A predicted minibinder for a YCII-related domain, round by round

The target is a YCII-related domain-containing protein from Galactobacter valiniphilus; the sequence shown may be one domain of it. Every structure and every binding effect described here was computed, and nothing was measured.

Target sequence: MSGTLERGGAAVKSSMNPARSASESAEFVRTPGKRPGRSRRSAAGNAGASGSTRPRPFRRLARPAQRHPAPSCASNVARATRLGAMSVFRVDYLYADDSAPARDEVRPTHRAWLAALDGSEASGGVKLIAAGPIGSEEAMLLFEAAIAEDVSEQLQKDPFNEAGVIDLVTVRAWNPVTGELAHYA

Starting design, a 65-residue minibinder: MRYRFRLSLRPRPGGHSNVRVRVENERGDVVIVPLRLDSPEEVPEKFRIASEIAVRELEKYDRPA

In the starting model, the binder's first strand ran beside the target segment from E24 to R30. Backbone hydrogen bonds joined binder Y3, F5, L7 and L9 to target R30, F28, A26 and E24. Arginines R6, R10 and R12 formed salt bridges with acidic target residues: R6 with E27 and E149, the other two with E162. On the second strand, R20 and R22 hydrogen-bonded to target S152. The third strand paired V30 and I32 with target V171 and V169, while V31 lay against L168 and P34 against I166. The binder's helix added F47 on target F28, E57 on L168 and Y61 on R172. This design was the first reference.

1. The first round combined M1F, D29M and P40V. Predicted binding was weaker, and the reference stayed. Binder residue 1 had only a slight contact near target R30 and T31, and F1 merely extended it to P32. D29 had rested on target R172; M29 kept that contact and added T170. Position 40 met nothing before or after. These contacts do not explain the drop.

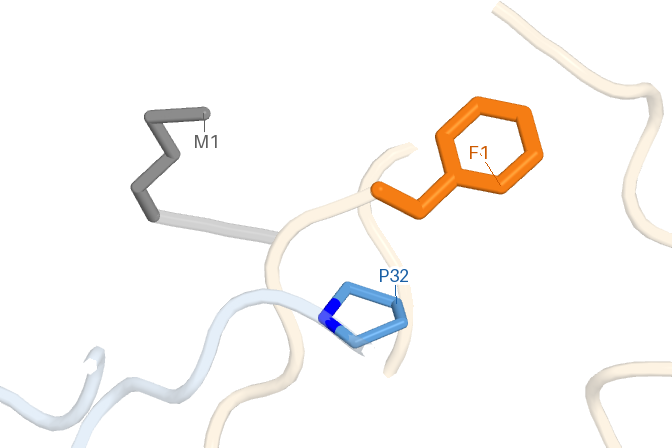
Close-up of M1F, with the old side chain in gray, the new one in orange and target residue P32 in blue. Only one of the repeated predictions is pictured each time, with dashes for its possible hydrogen bonds; the discussion ignores those that don't recur across predictions.

2. Next came Y3S, R6Y and L7M, and predicted binding was again weaker, leaving the reference in place. Y3 had paired with target R30 and covered P32, R6 had bridged E27 and E149, and L7 had paired with A26. All three replacements lost their target contacts, and F5 and F47 lost theirs with F28. One likely factor is that tyrosine at position 6 has no positive charge to offer the two glutamates.

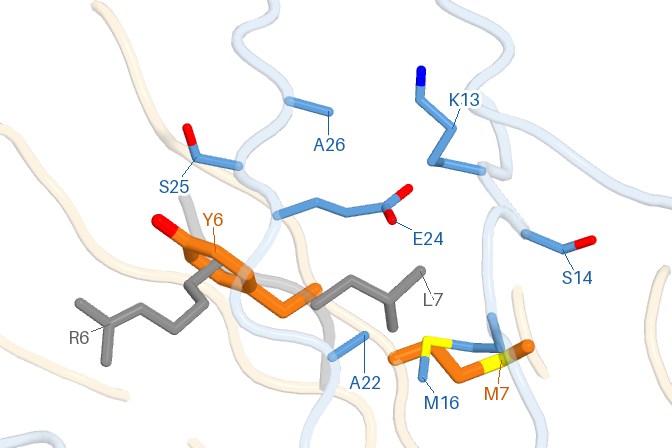
Close-up of R6Y and L7M, with target residues including E24, S25 and A26.

3. This round joined R10Y, P13K and F47M. Predicted binding was weaker, so the reference did not change. R10 had formed a salt bridge with target E162; Y10, which is uncharged, leaned on Q156 instead. F47 had covered target F28, but M47 reached nothing, and position 13 was idle throughout. The first strand also lost the contacts of Y3 with R30 and P32, and of R4 with E27. Losing the charge at position 10 probably hurt, though its share is unknown.

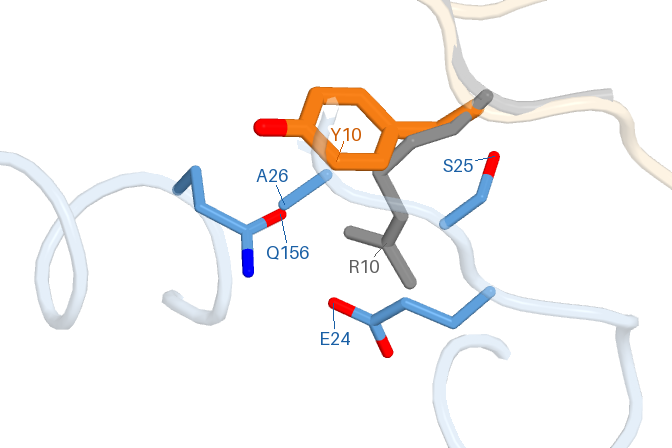
Close-up of R10Y, with target residues E24, S25, A26 and Q156.

4. The substitutions were F5V, R10Q and V30Y, and predicted binding was much weaker; the reference held. V5 still touched target F28 but lost R30, and its backbone bond moved from F28 to A26. Q10 gave up the salt bridge with E162, as a neutral side chain must. Y30 actually gained contacts, including hydrogen bonds to the backbone of target A148 and S152, and kept its pairing with V171. Those gains evidently did not compensate for the losses elsewhere.

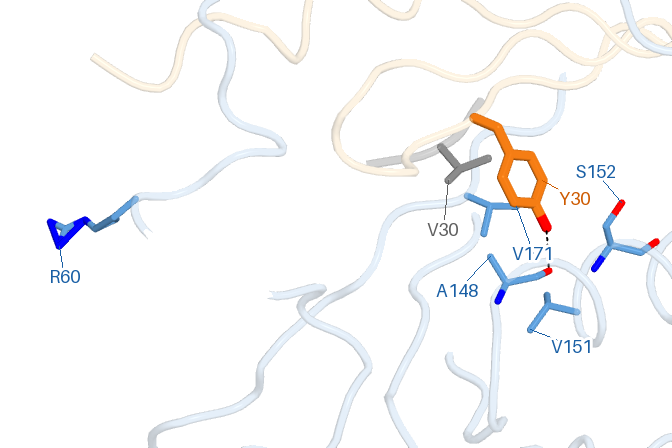
Close-up of V30Y, with target residues including A148, S152 and V171.

5. P11E, E24D and V31Q went in together. Predicted binding was much weaker, and the reference was kept. E11 gained a backbone hydrogen bond with target A22, and position 24 touched nothing in either form. V31 had sat on target L168; Q31 instead hydrogen-bonded to the backbone of V169 and to T170. A polar side chain is a poorer partner for leucine, which may be part of the reason.

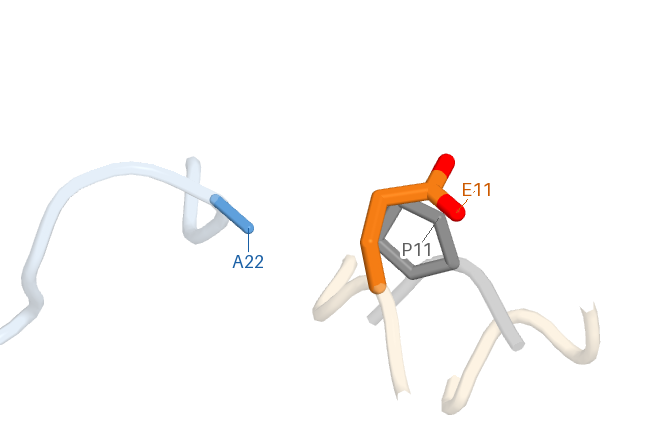
Close-up of P11E, with target residue A22.

6. With R6A, R12L and I32V, predicted binding was weaker and the reference stood. A6 lost the salt bridges to target E27 and E149. L12 still lay against E162 but could no longer pair with its charge. V32 kept the backbone bond to V169 while losing side-chain contact with S152 and V169. The removal of two positive charges facing acidic residues is a plausible cause, although the three changes cannot be separated.

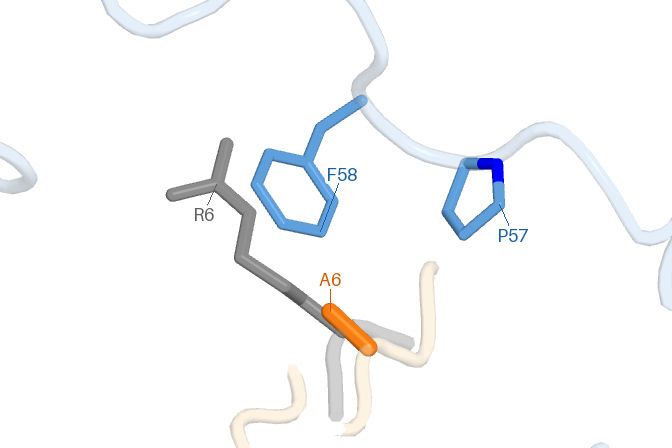
Close-up of R6A, with target residues P57 and F58.

7. R4N, P11V and V33Y followed, with predicted binding much weaker and no change of reference. R4 had rested on target E27, whereas N4 made only a slight contact with V29. V11 lost a marginal contact around R20, S21 and A22 of the target. Y33 settled more firmly on L168 than valine had. Elsewhere, Y3 came away from P32 and P34 from I166. The contacts do not show which substitution mattered most.

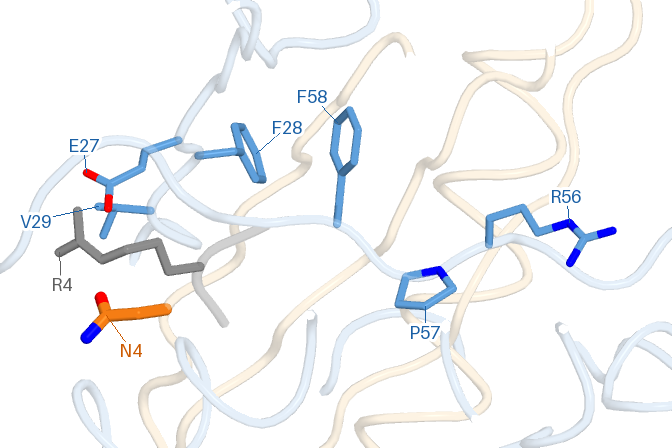
Close-up of R4N, with target residues including E27, F28 and V29.

8. The set here was F5Y, E26L and D29Q. Predicted binding was essentially unchanged, and the reference was retained. Y5 preserved both the backbone bond to target F28 and the contacts with F28 and R30, presumably because it keeps an aromatic ring. Q29 still lay on target R172, and position 26 remained without a partner.

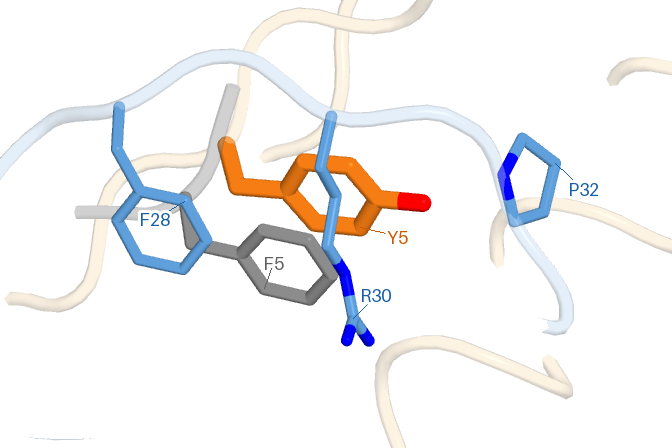
Close-up of F5Y, with target residues F28, R30 and P32.

9. F5Y appeared again, now with R4I and E57I, and predicted binding once more stayed about level; the reference remained. Y5 repeated the contacts of F5. I4 still rested on target E27, and I57 on L168, where a hydrophobic side chain is a reasonable match. V31 lost its contact with L168, without visible cost to the prediction.

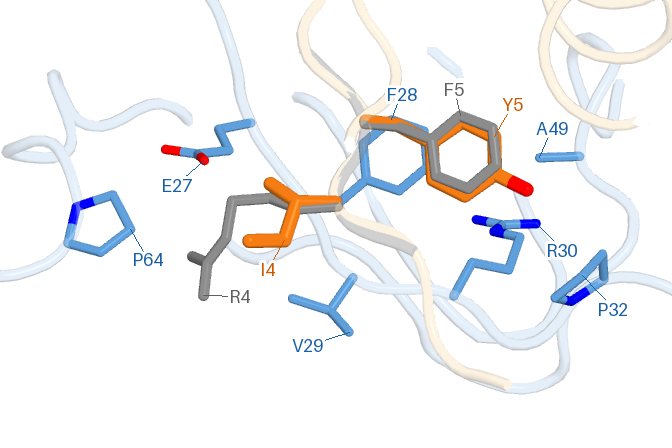
Close-up of F5Y and R4I, with target residues including E27, F28 and R30.

10. Three helix substitutions, V43L, I53R and Y61W, gave stronger predicted binding, and all three were carried into a new reference. I53 had made only a slight contact with target L168. R53 lay fully against it, formed a salt bridge with D167 and hydrogen-bonded to that residue's backbone. W61 kept R172 and added T170, while position 43 touched nothing. The new pairing of opposite charges at D167 is the likeliest contributor, but the round does not isolate it.

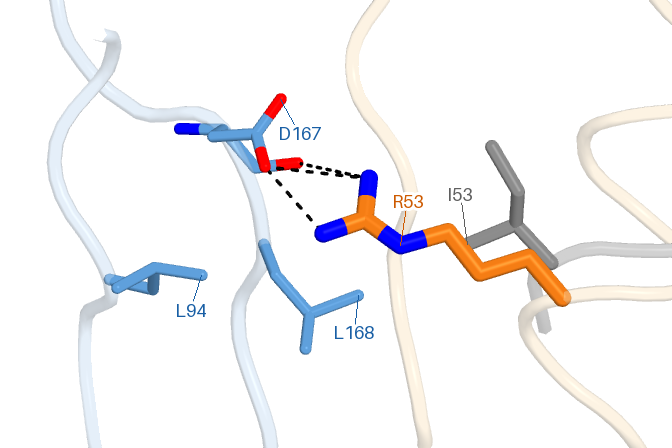
Close-up of I53R, with target residues L94, D167 and L168.

11. On the new reference, L9Y, V31H and E57V were combined, and predicted binding was much weaker; the reference stayed. L9 had paired with target E24, while V31 and E57 had both rested on L168. The model of this variant was too uncertain for its contacts to be read, so they offer no explanation.

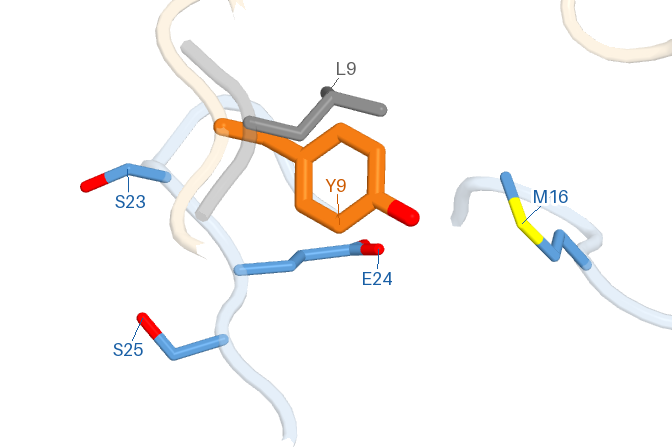
Close-up of L9Y, with target residues M16, S23, E24 and S25.

12. P34V, R53Y and W61D produced weaker predicted binding, and the reference was unchanged. V34 gained a backbone bond with target V169 but left I166. Y53 stayed on L168 and reached T170, yet lost the salt bridge with D167. D61 touched nothing where W61 had covered T170 and R172. Aspartate lacks the broad aromatic surface of tryptophan, which probably contributed.

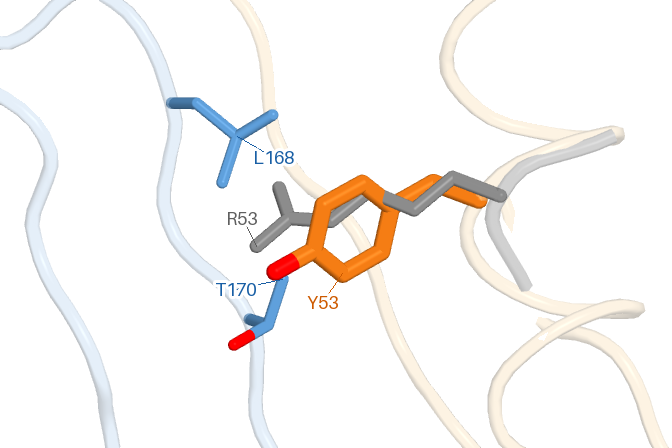
Close-up of R53Y, with target residues L168 and T170.

13. Y3F, F5M and R20L left predicted binding about the same, and the reference was kept. The first strand changed partners: F3 paired with target F28, M5 with A26 and L7 with E24. L20 still rested on Q156 but lost the arginine's hydrogen bonds to Q156 and to the backbone of S152. The backbone pairing was moved rather than lost, which may be why the change was tolerated.

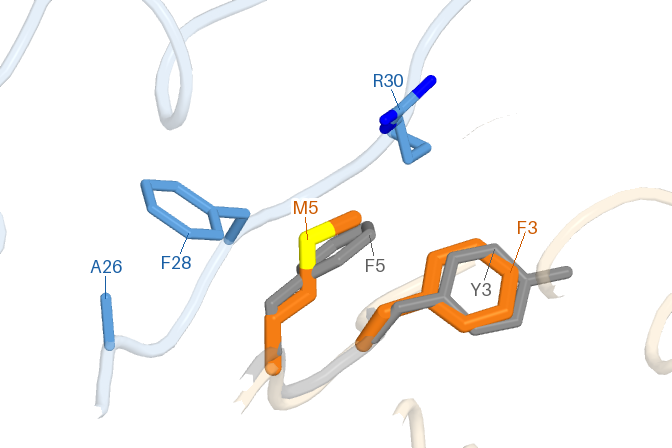
Close-up of Y3F and F5M, with target residues A26, F28 and R30.

14. For L9S, R22K and P34T, predicted binding was weaker and the reference held. S9 lost the backbone bond with target E24. K22 exchanged a hydrogen bond with S152 for a salt bridge with E149. T34 gained a backbone bond with V169 but lost I166, just as P34V had, and that shared loss may matter. D29 also came away from R172.

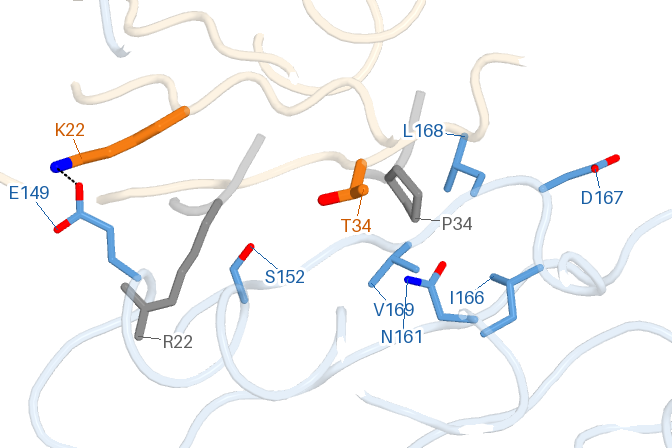
Close-up of P34T and R22K, with target residues including E149, S152, I166 and V169.

15. R4E, L7F and V31M made predicted binding much weaker, so the reference remained. R4 had formed a salt bridge with target E27; E4 lost all contact, as would be expected when two negative charges repel. F7 lost the backbone bond with A26, whereas M31 kept L168. The binder settled in a different pose, so the damage cannot be assigned to one substitution.

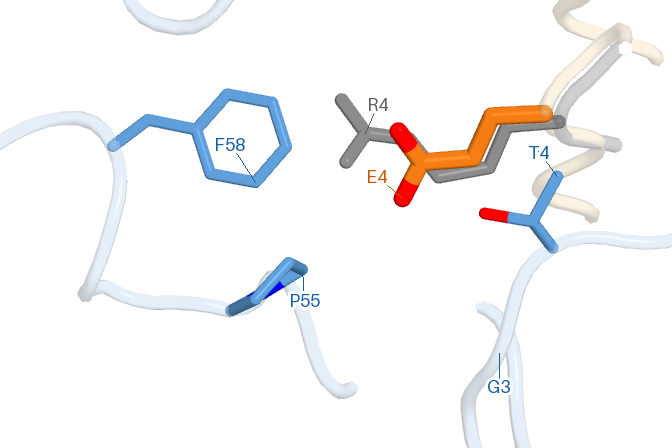
Close-up of R4E, with target residues G3, T4, P55 and F58.

16. R6K, R20N and E24M brought stronger predicted binding, and all three passed into the new reference. K6 kept the positive charge and the salt bridge with target E149, though not the one with E153. N20 stayed on Q156 and hydrogen-bonded to N161, giving up the bond to the S152 backbone. M24 rested on E149, where glutamate had touched nothing. R4 also gained a salt bridge with E149, and S8 a hydrogen bond with Q156. Replacing an acidic residue beside E149 may have helped.

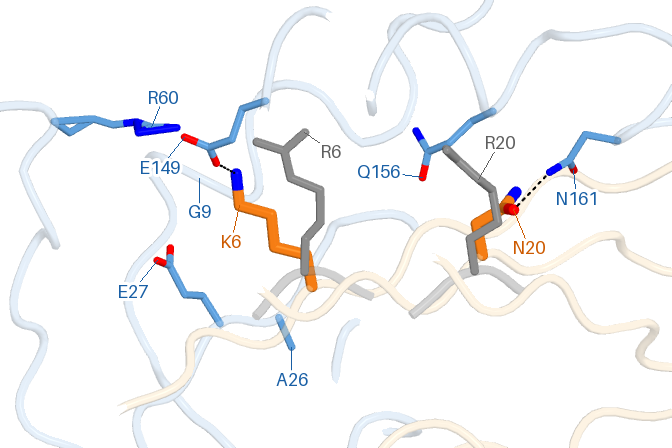
Close-up of R6K and R20N, with target residues including E149, Q156 and N161.

17. L9Y, N20L and P34T then gave much weaker predicted binding, and the reference stayed. Position 9 had no target contact in either form. L20 kept Q156 but, lacking a polar side chain, lost the hydrogen bond with N161. T34 gave up N161 and I166 for a slight contact with D167. The salt bridge between R10 and E162 disappeared as well.

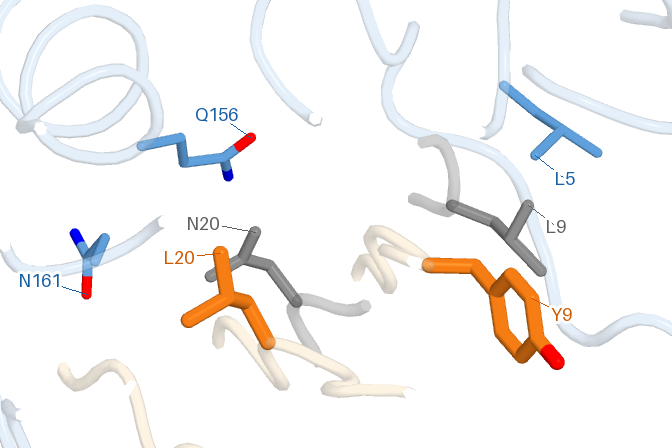
Close-up of L9Y and N20L, with target residues L5, Q156 and N161.

18. L9I, R22I and V30I left predicted binding about where it was, and the reference did not change. I22 lost its polar contacts with target S152, E153 and Q156 but rested on F58, a hydrophobic exchange that may have offset the loss. I30 kept the pairing with V171 and the neighboring contacts, adding E149. K6 moved its salt bridge from E149 to E153.

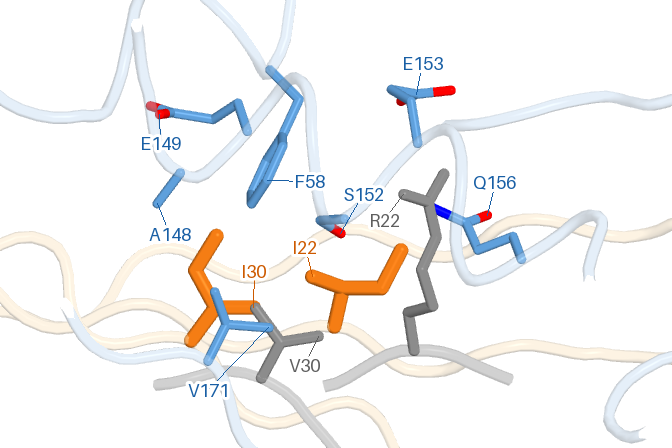
Close-up of V30I and R22I, with target residues including F58, E149, E153 and V171.

The best design was therefore the one from round 16, carrying R6K, R20N, E24M, V43L, I53R and Y61W. Its predicted binding was much stronger than that of the starting design.

Final design: MRYRFKLSLRPRPGGHSNVNVRVMNERGDVVIVPLRLDSPEELPEKFRIASERAVRELEKWDRPA

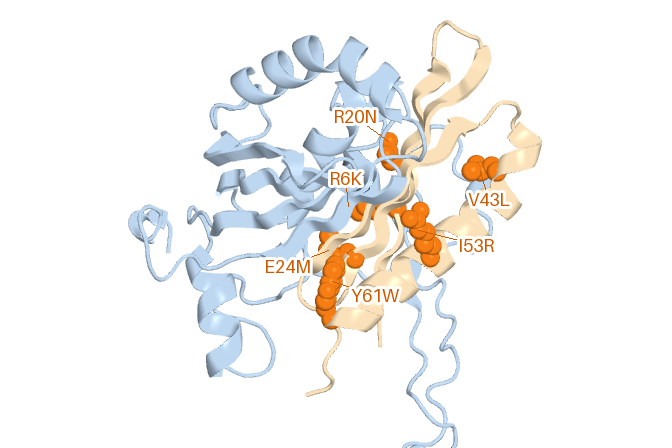
The whole final complex, with the target in pale blue, the binder in pale orange and the side chains that differ from the start as orange spheres.

What this target wants from a binder, as far as the predictions go, is positive charge facing its acidic residues. They favor lysine or arginine at binder position 6 near E149, arginine at 10 and 12 near E162, and arginine at 53 against D167. Neutral replacements at these positions all came in rounds that weakened predicted binding. Position 4 is looser: isoleucine was tolerated, but glutamate and asparagine sat in much weaker sets.

The two edge strands need side chains that preserve backbone pairing. The predictions favor an aromatic residue at 3 and 5, although methionine at 5 was tolerated once, and valine or isoleucine at 30. Valine at 31 and proline at 34 look worth keeping, since every set that changed either one did worse. Tyrosine at 9 is best avoided, having appeared in two much weaker sets, while isoleucine was tolerated there. Asparagine at 20 and methionine at 24 came with a gain, but were never tested alone.

On the helix, the predictions favor phenylalanine at 47 over F28 and tryptophan at 61 over T170 and R172, with aspartate at 61 a poor choice. Because substitutions always came in threes, these are preferences to test one at a time, not settled rules.